# Design review: a minibinder for a SnoaL-like domain-containing protein

The surface this binder covers on its target, a SnoaL-like domain-containing protein, takes in a helix, the loops on either side and neighbouring strands. The binder has 64 residues and meets it with two helices and a C-terminal tail. All structures and outcomes here are computed, so experiments might show something different.

Target sequence: MQNNSITEIQQQLEKYFDGLYFCDVDKLQDVFHSDATYINATDEPMLKLDMDTYFSIVEKRISPASQNQLRQDKVIAINLIHDQLAIVHVECVIEPKYFYDALTLVQKQGEWKIISKVIHYQLLAD

Starting binder sequence: QVEIAFDPSSITREEFLAFLRLYRKWRRSSDGRDDELDRLFRDIIDAFIDRLSQSGDYSWLNIN

Co-folded model of the target and the binder:
Amino acid sequence: MQNNSITEIQQQLEKYFDGLYFCDVDKLQDVFHSDATYINATDEPMLKLDMDTYFSIVEKRISPASQNQLRQDKVIAINLIHDQLAIVHVECVIEPKYFYDALTLVQKQGEWKIISKVIHYQLLAD
Amino acid sequence: QVEIAFDPSSITREEFLAFLRLYRKWRRSSDGRDDELDRLFRDIIDAFIDRLSQSGDYSWLNIN
């Protein structure tokens, strides 16, 4: 039973990474809960976005794909707390930044969705 | 009675963050009952995002 939820979460994470790499808001809208929040925990003051604002930014961004950036997506950990709640650690690169994503996922109507995305980033050295 | 004139092309990062906080607080308290004001907030946000898109400079936001 845990393997089915893990597999479903991994499929959502693939869609999440594709959404980021291609700036594909349709994919991101499928992965994020509409009430989700985005927080940049690195910068001061912290940037907090609702989904409408986050998707508007992504939609108009020059995508990593259009710049032929190397994909460096990693799933570090999936901690399934309950059938309907998971804490997930993923990492990716959107040059010149390396991102650490702390994601909380919930299962709604048989589908896993991100309800919270909190990130830390650092600049890539050289 | 205080009118704040916005020029989205000149908004600073700090002003934009403050604006987003105001919008979030308003949206939670309003329960979405004032569609005209919501549209005005969204127009300002979209104008700022358009400026970033035209410049290609998303360093202000540092987000994925």
């Amino acid at each position: 039973m845990q393997n089915n939820s893990i597999t479903e979460i991994q499929q959502q994470l693939e869609k999440y990474f594709d959404g980021l790499y291609f700036c594909d808001v349709d994919k991101l809208q499928d992965v994020f809960h509409s009430d989700a929040t985005y927080i940049n925990a690195t910068d001061e003051p912290m940037l907090k976005l609702d989904m409408d604002t986050y998707f508007s930014i992504v939609e108009k961004r020059i995508s990593p794909a259009s710049q032929n950036q190397l994909r460096q997506d990693k799933v570090i950990a999936i901690n399934l707390i309950h059938d309907q709640l998971a804490i997930v650690h993923v990492e990716c690169v959107i040059e010149p930044k390396y991102f650490y994503d702390a994601l909380t996922l919930v299962q709604k109507q048989g589908e896993w969705k991100i309800i919270s995305k909190v990130i830390h980033y650092q600049l890539l050295a050289d | 009675q205080v009118e704040i004139a916005f020029d989205p092309s000149s908004i600073t990062r700090e002003e934009f963050l403050a604006f987003l906080r105001l919008y979030r607080k308003w949206r939670r308290s309003s329960d979405g009952r004032d569609d005209e004001l919501d549209r005005l907030f969204r127009d300002i946000i979209d104008a700022f995002i358009d400026r970033l898109s035209q410049s290609g400079d998303y360093s202000w936001l540092n987000i994925n």

Initially, the binder's first helix touches the target loop carrying Asp43, Pro45 and Lys48, and its second lies along the target helix from Asp52 to Lys60. The tail reaches strand residues including target Tyr38 and Phe99. Each trial is made from, and compared with, the baseline, meaning the best design so far.

## 1. A5P/R27K/N62I/N64P

The A5P/R27K/N62I/N64P mutant is classed, in prediction, as affinity-enhancing, and becomes the baseline. Binder Asn64 hydrogen-bonds to target Tyr38 and Asp101. Proline gives up those bonds but rests its ring against target Tyr38, Phe99, Asp101, Lys117 and Ile119, keeping backbone hydrogen bonds to Tyr54 and Lys117.

Where binder Asn62 only grazes the target, isoleucine lies against target Ile94 and Lys97, with a backbone hydrogen bond to the latter. Binder Tyr58 also gains contact with target Ile62, while binder positions 5 and 27 have no lasting contact. Better nonpolar packing by the tail is a plausible cause, though no single replacement can be credited.

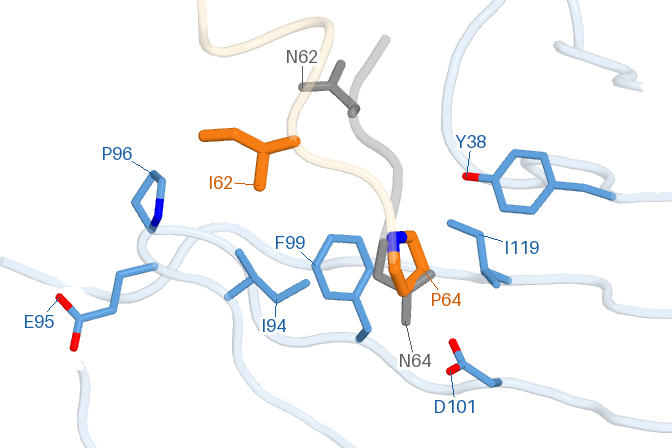
N64P and N62I near target Tyr38, Ile94, Phe99 and Ile119, with old side chains gray, new ones orange and target residues blue. Only one of the repeated predictions is pictured each time, with dashes for its possible hydrogen bonds; the description keeps to bonds found in a majority of the models.

## 2. R21E

For the R21E variant, predicted binding improves, and the replacement is carried forward. Neither arginine nor glutamate at this first-helix position keeps in touch with the target. Elsewhere, binder Trp60 settles against target Leu47, and binder Tyr58 loses its packing with target Arg61. The effect may be indirect, as the contacts offer no clear explanation.

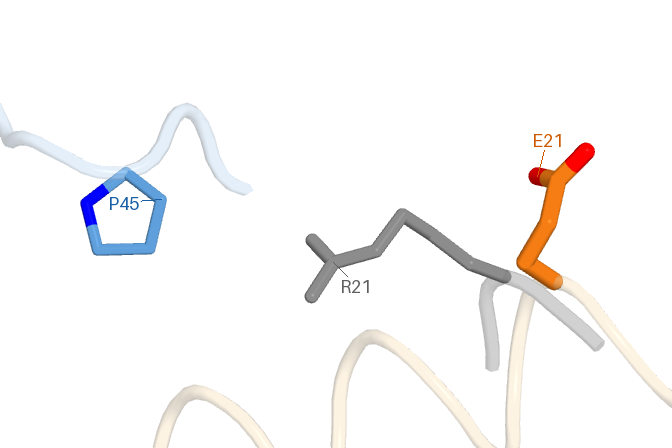
R21E, shown with target Pro45.

## 3. I49M

After I49M, the binder is expected to show a large loss in affinity, so the baseline stands. Binder Ile49, in the second helix, nestles against target Ser56, Ile57 and Lys60, whereas the methionine variant cannot be placed reliably. This patch may need a compact, branched side chain rather than a longer, flexible one.

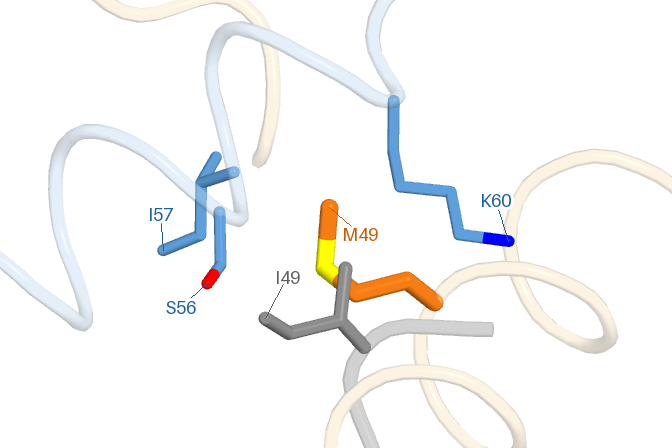
I49M beside target Ser56, Ile57 and Lys60.

## 4. L61A

Modelled binding after L61A is much weaker, and leucine stays. In the binder's tail, Leu61 leans on target Ile57, which alanine scarcely reaches. Lost hydrophobic contact probably outweighs the salt bridge gained between binder Arg13 and target Asp43.

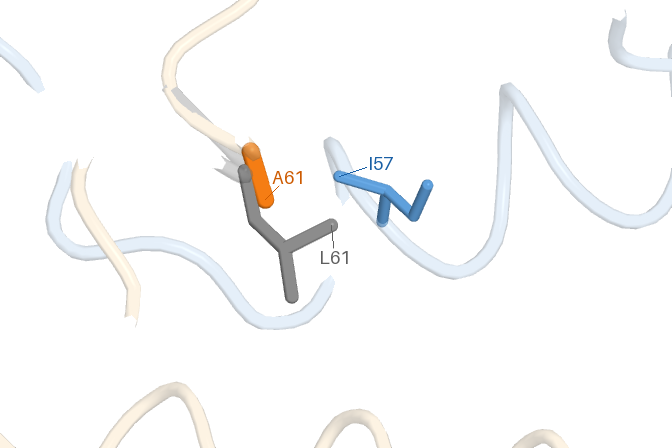
L61A beside target Ile57.

## 5. E3R

Should E3R be adopted, the target is predicted to be held more weakly, so it is set aside. The replacement reverses a charge near the binder's N-terminus, where neither side chain has a steady partner on the target. The contacts do not explain the loss.

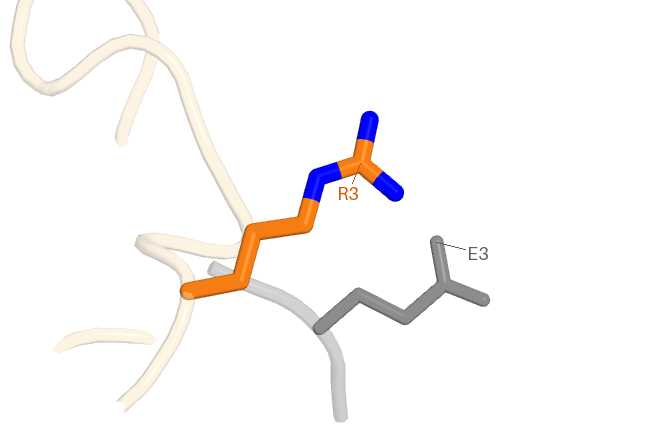
E3R, with the old binder overlaid on the new pose and no target residue near enough to draw.

## 6. F16Y/L20R/I45L/D50E

The prediction is that F16Y/L20R/I45L/D50E greatly weakens binding, and none of it is kept. In the baseline, binder Leu20 sits against target Thr53, which binder Phe16 and Ile45 brush, and binder Asp50 forms a salt bridge with target Lys60. The variant has no dependable bound structure. Added bulk and charge around target Thr53 could be responsible, but the replacements cannot be separated.

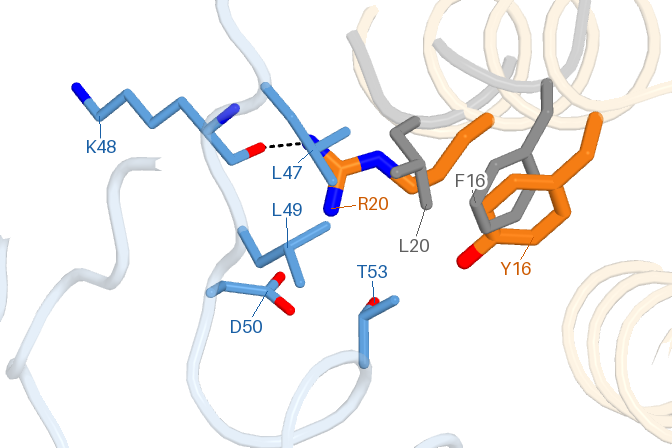
L20R and F16Y near target Leu47, Lys48, Asp50 and Thr53.

## 7. W60F

The W60F mutant is computed to be roughly affinity-neutral, and the baseline keeps tryptophan. Either ring at this tail position lies against target Leu47, and in the variant binder Tyr58 regains its packing with target Arg61. A smaller aromatic side chain appears sufficient.

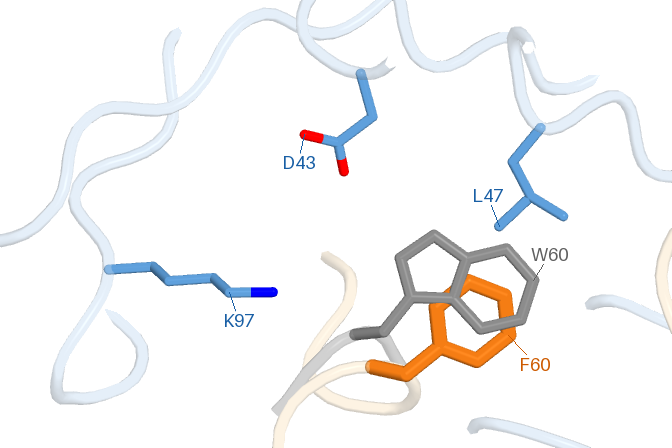
W60F with target Asp43, Leu47 and Lys97.

## 8. I63K

For the I63K variant, modelled binding deteriorates sharply, so isoleucine remains. Binder Ile63, in the tail, fits among target Tyr38, Tyr54, Ile57 and Val58, and its backbone hydrogen-bonds to target Arg61. With lysine, no convincing arrangement emerges, probably because burying a charge among aromatic and aliphatic side chains is costly.

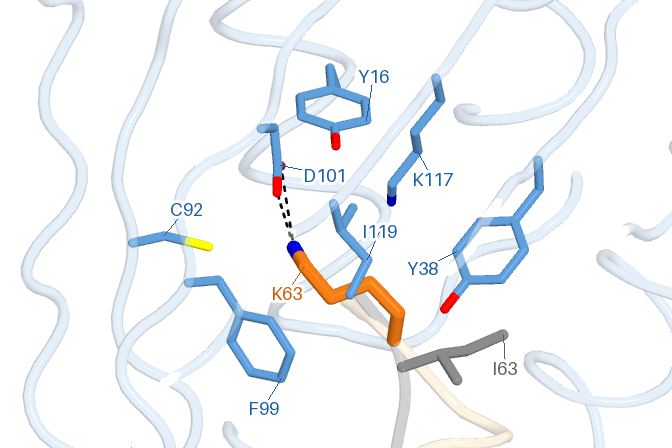
I63K with target residues including Tyr38, Phe99, Asp101 and Lys117.

## 9. R42L

After R42L, predicted affinity falls far below that of the baseline, which is retained. Binder Arg42, on the second helix, lies against target Asp52 and hydrogen-bonds to target Ser56. The variant's placement is uncertain, but leucine offers neither a positive charge nor a side-chain hydrogen bond, and likely suits this polar patch poorly.

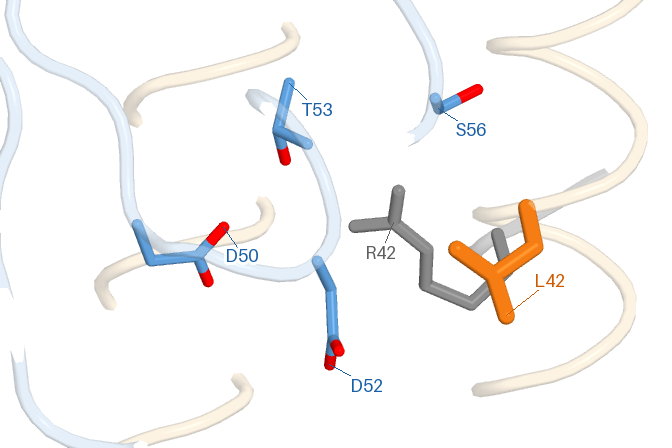
R42L near target Asp50, Asp52, Thr53 and Ser56.

## 10. S53F

Computed binding after S53F is much stronger, making this variant the baseline. Binder Ser53, in the second helix, has no stable contact, while phenylalanine reaches target Ile57, Lys60 and Arg61. Lysine and arginine carry their charges on hydrocarbon stems, so the ring probably gains by covering those stems along with the isoleucine.

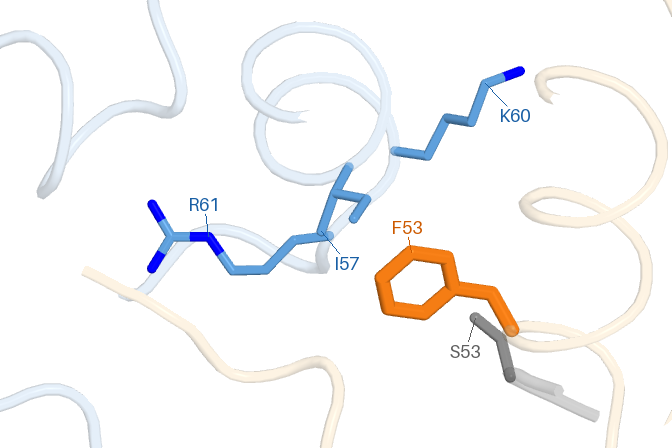
S53F beside target Ile57, Lys60 and Arg61.

## 11. L17I

Should L17I be adopted, the target is expected to be held about as tightly, and the baseline is unchanged. Binder Leu17, in the first helix, skims target Pro45 and Leu47, and isoleucine meets them more fully. Hydrogen bonds also appear from binder Arg13 to the backbone of target Glu44, and from the backbone of binder Asp46 to target Lys60. Extra contacts evidently need not improve a design.

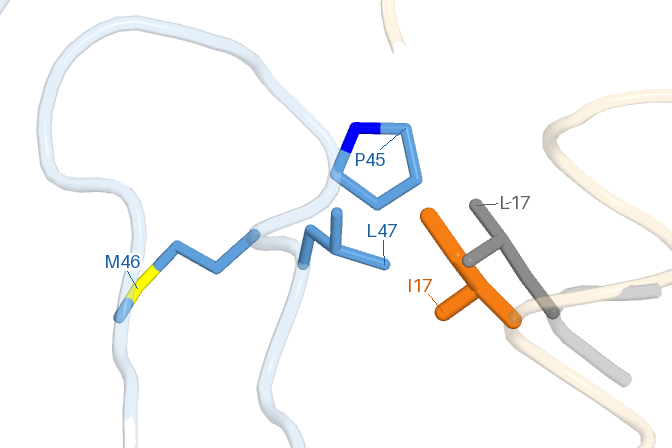
L17I beside target Pro45, Met46 and Leu47.

## 12. L40A

The expectation is that L40A leaves binding essentially unchanged, and it is not carried forward. Neither residue at this second-helix position engages the target, which may be why trimming the side chain is tolerated.

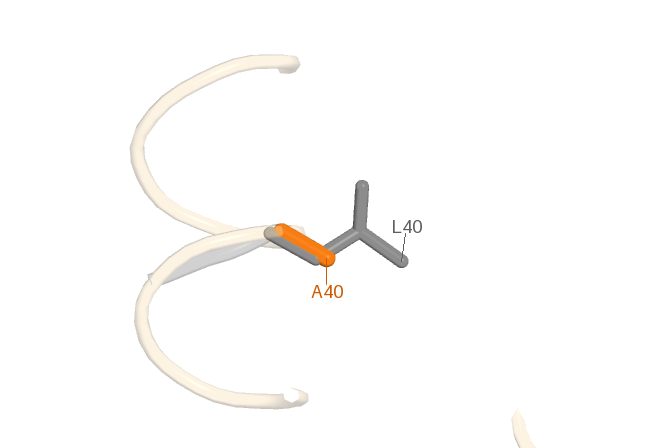
L40A, with no target residue close enough to show.

## 13. L20E/D46Q/I63P/P64A

The L20E/D46Q/I63P/P64A mutant is predicted to be strongly affinity-reducing and is dropped. In the baseline, binder Leu20 contacts target Thr53, binder Asp46 hydrogen-bonds to target Ser56, and binder Ile63 and Pro64 pack around target Tyr38. No trustworthy complex is obtained for the variant. A reshaped tail or a new charge beside target Thr53 might be harmful, but the individual effects are unresolved.

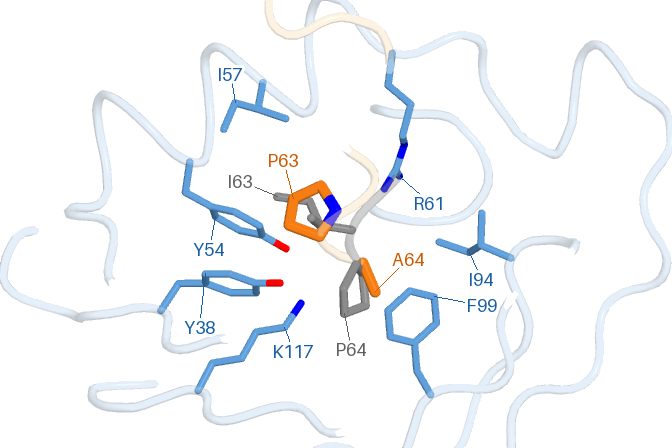
P64A and I63P with target Tyr38, Tyr54, Ile57 and Phe99.

## 14. Y23A/R24D/I45Y/S59D

For the Y23A/R24D/I45Y/S59D variant, computed binding deteriorates greatly, and the baseline holds. Binder Arg24 rests on target Lys48 and hydrogen-bonds to its backbone, while the backbone of binder Ser59 bonds to target Lys97. Binder Tyr23 and Ile45 lightly touch target Asp50 and Thr53, respectively. The variant cannot be positioned with confidence. Losing the arginine's reach or crowding target Thr53 could contribute, though neither is tested alone.

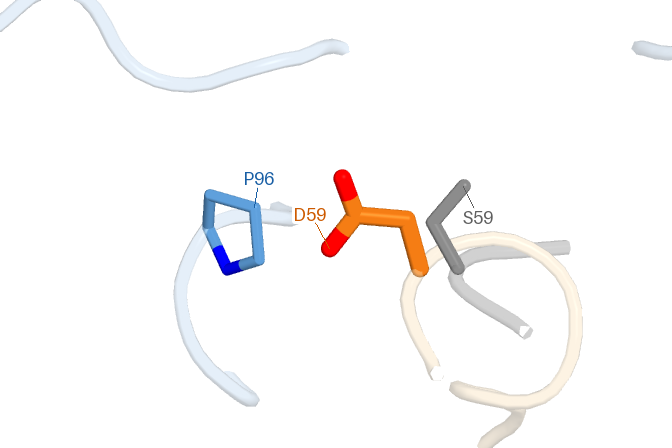
S59D near target Pro96.

## 15. W60D

After W60D, the binder shows a large predicted loss in affinity, so tryptophan is kept. Aspartate forfeits the ring's contact with target Leu47 and brings a negative charge near target Asp43. Binder Leu20 also loses its packing with target Thr53, as does binder Ile49 with target Ser56. Since phenylalanine is tolerated here, lost nonpolar contact and charge repulsion are likelier causes than anything unique to tryptophan.

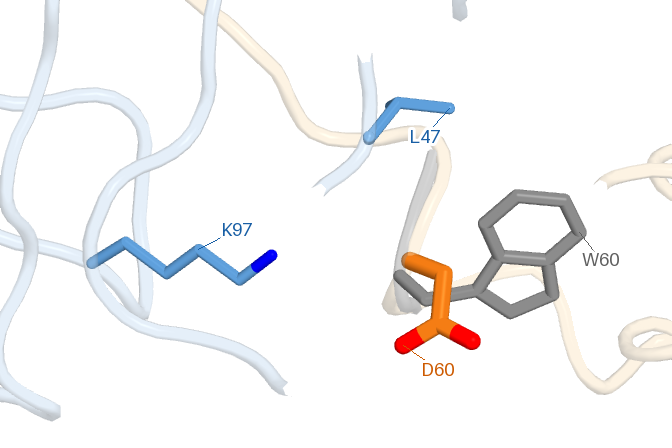
W60D with target Leu47 and Lys97.

## 16. L20I/D50L/F53Y/L61N

Binding after L20I/D50L/F53Y/L61N is modelled as far weaker, and the set is rejected. It alters binder Leu20 at target Thr53, removes the charge that pairs with target Lys60, and makes binder positions 53 and 61, both against target Ile57, more polar. The resulting pose is unreliable. The loss is consistent with L61A, but any of these replacements could contribute.

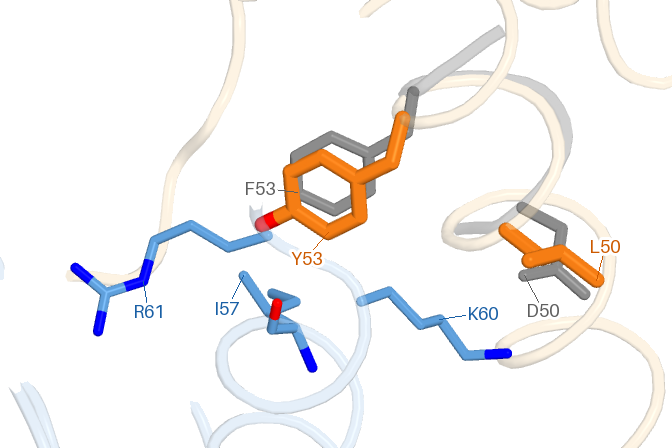
F53Y and D50L with target Ile57, Lys60 and Arg61, the variant overlaid on the earlier design's pose.

## The final design

The best design comes from trial 10 and carries A5P/R21E/R27K/S53F/N62I/N64P. It is predicted to bind far better than the start, and its interface is modelled with confidence.

Final binder sequence: QVEIPFDPSSITREEFLAFLELYRKWKRSSDGRDDELDRLFRDIIDAFIDRLFQSGDYSWLIIP

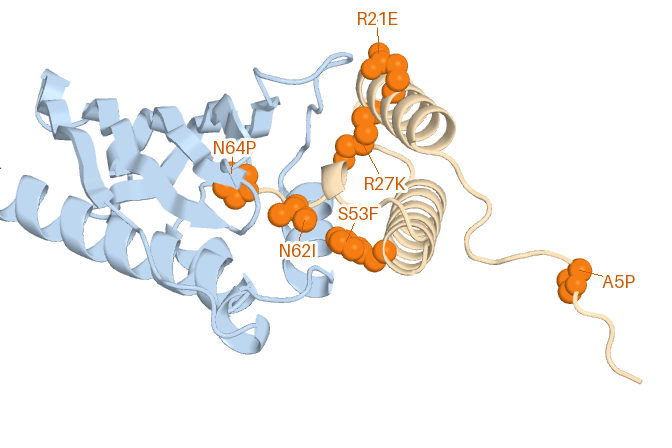
The final complex, with the target pale blue, the binder pale orange and side chains that differ from the start as orange spheres.

## What this target wants

The predictions favor hydrophobic cover around target Ile57, supplied by branched Ile49, aromatic Phe53 and aliphatic Leu61 and Ile63 on the binder. They also favor binder Ile62 and Pro64 against the target's strands, although that support comes from a combined trial. At binder position 60, either tryptophan or phenylalanine suits target Leu47.

Among polar contacts, the predictions favor keeping binder Arg42 beside target Asp52. Binder Asp50 at target Lys60 and binder Arg24 at target Lys48 look worth preserving too, as does nonpolar binder Leu20 at target Thr53, though these change only in groups. Away from the contacts, glutamate fares better than arginine at binder positions 3 and 21, for unclear reasons.

The binder replacements to avoid, on these predictions, are aspartate at 60, lysine at 63, a truncated side chain at 61, leucine at 42 and even the seemingly mild methionine at 49.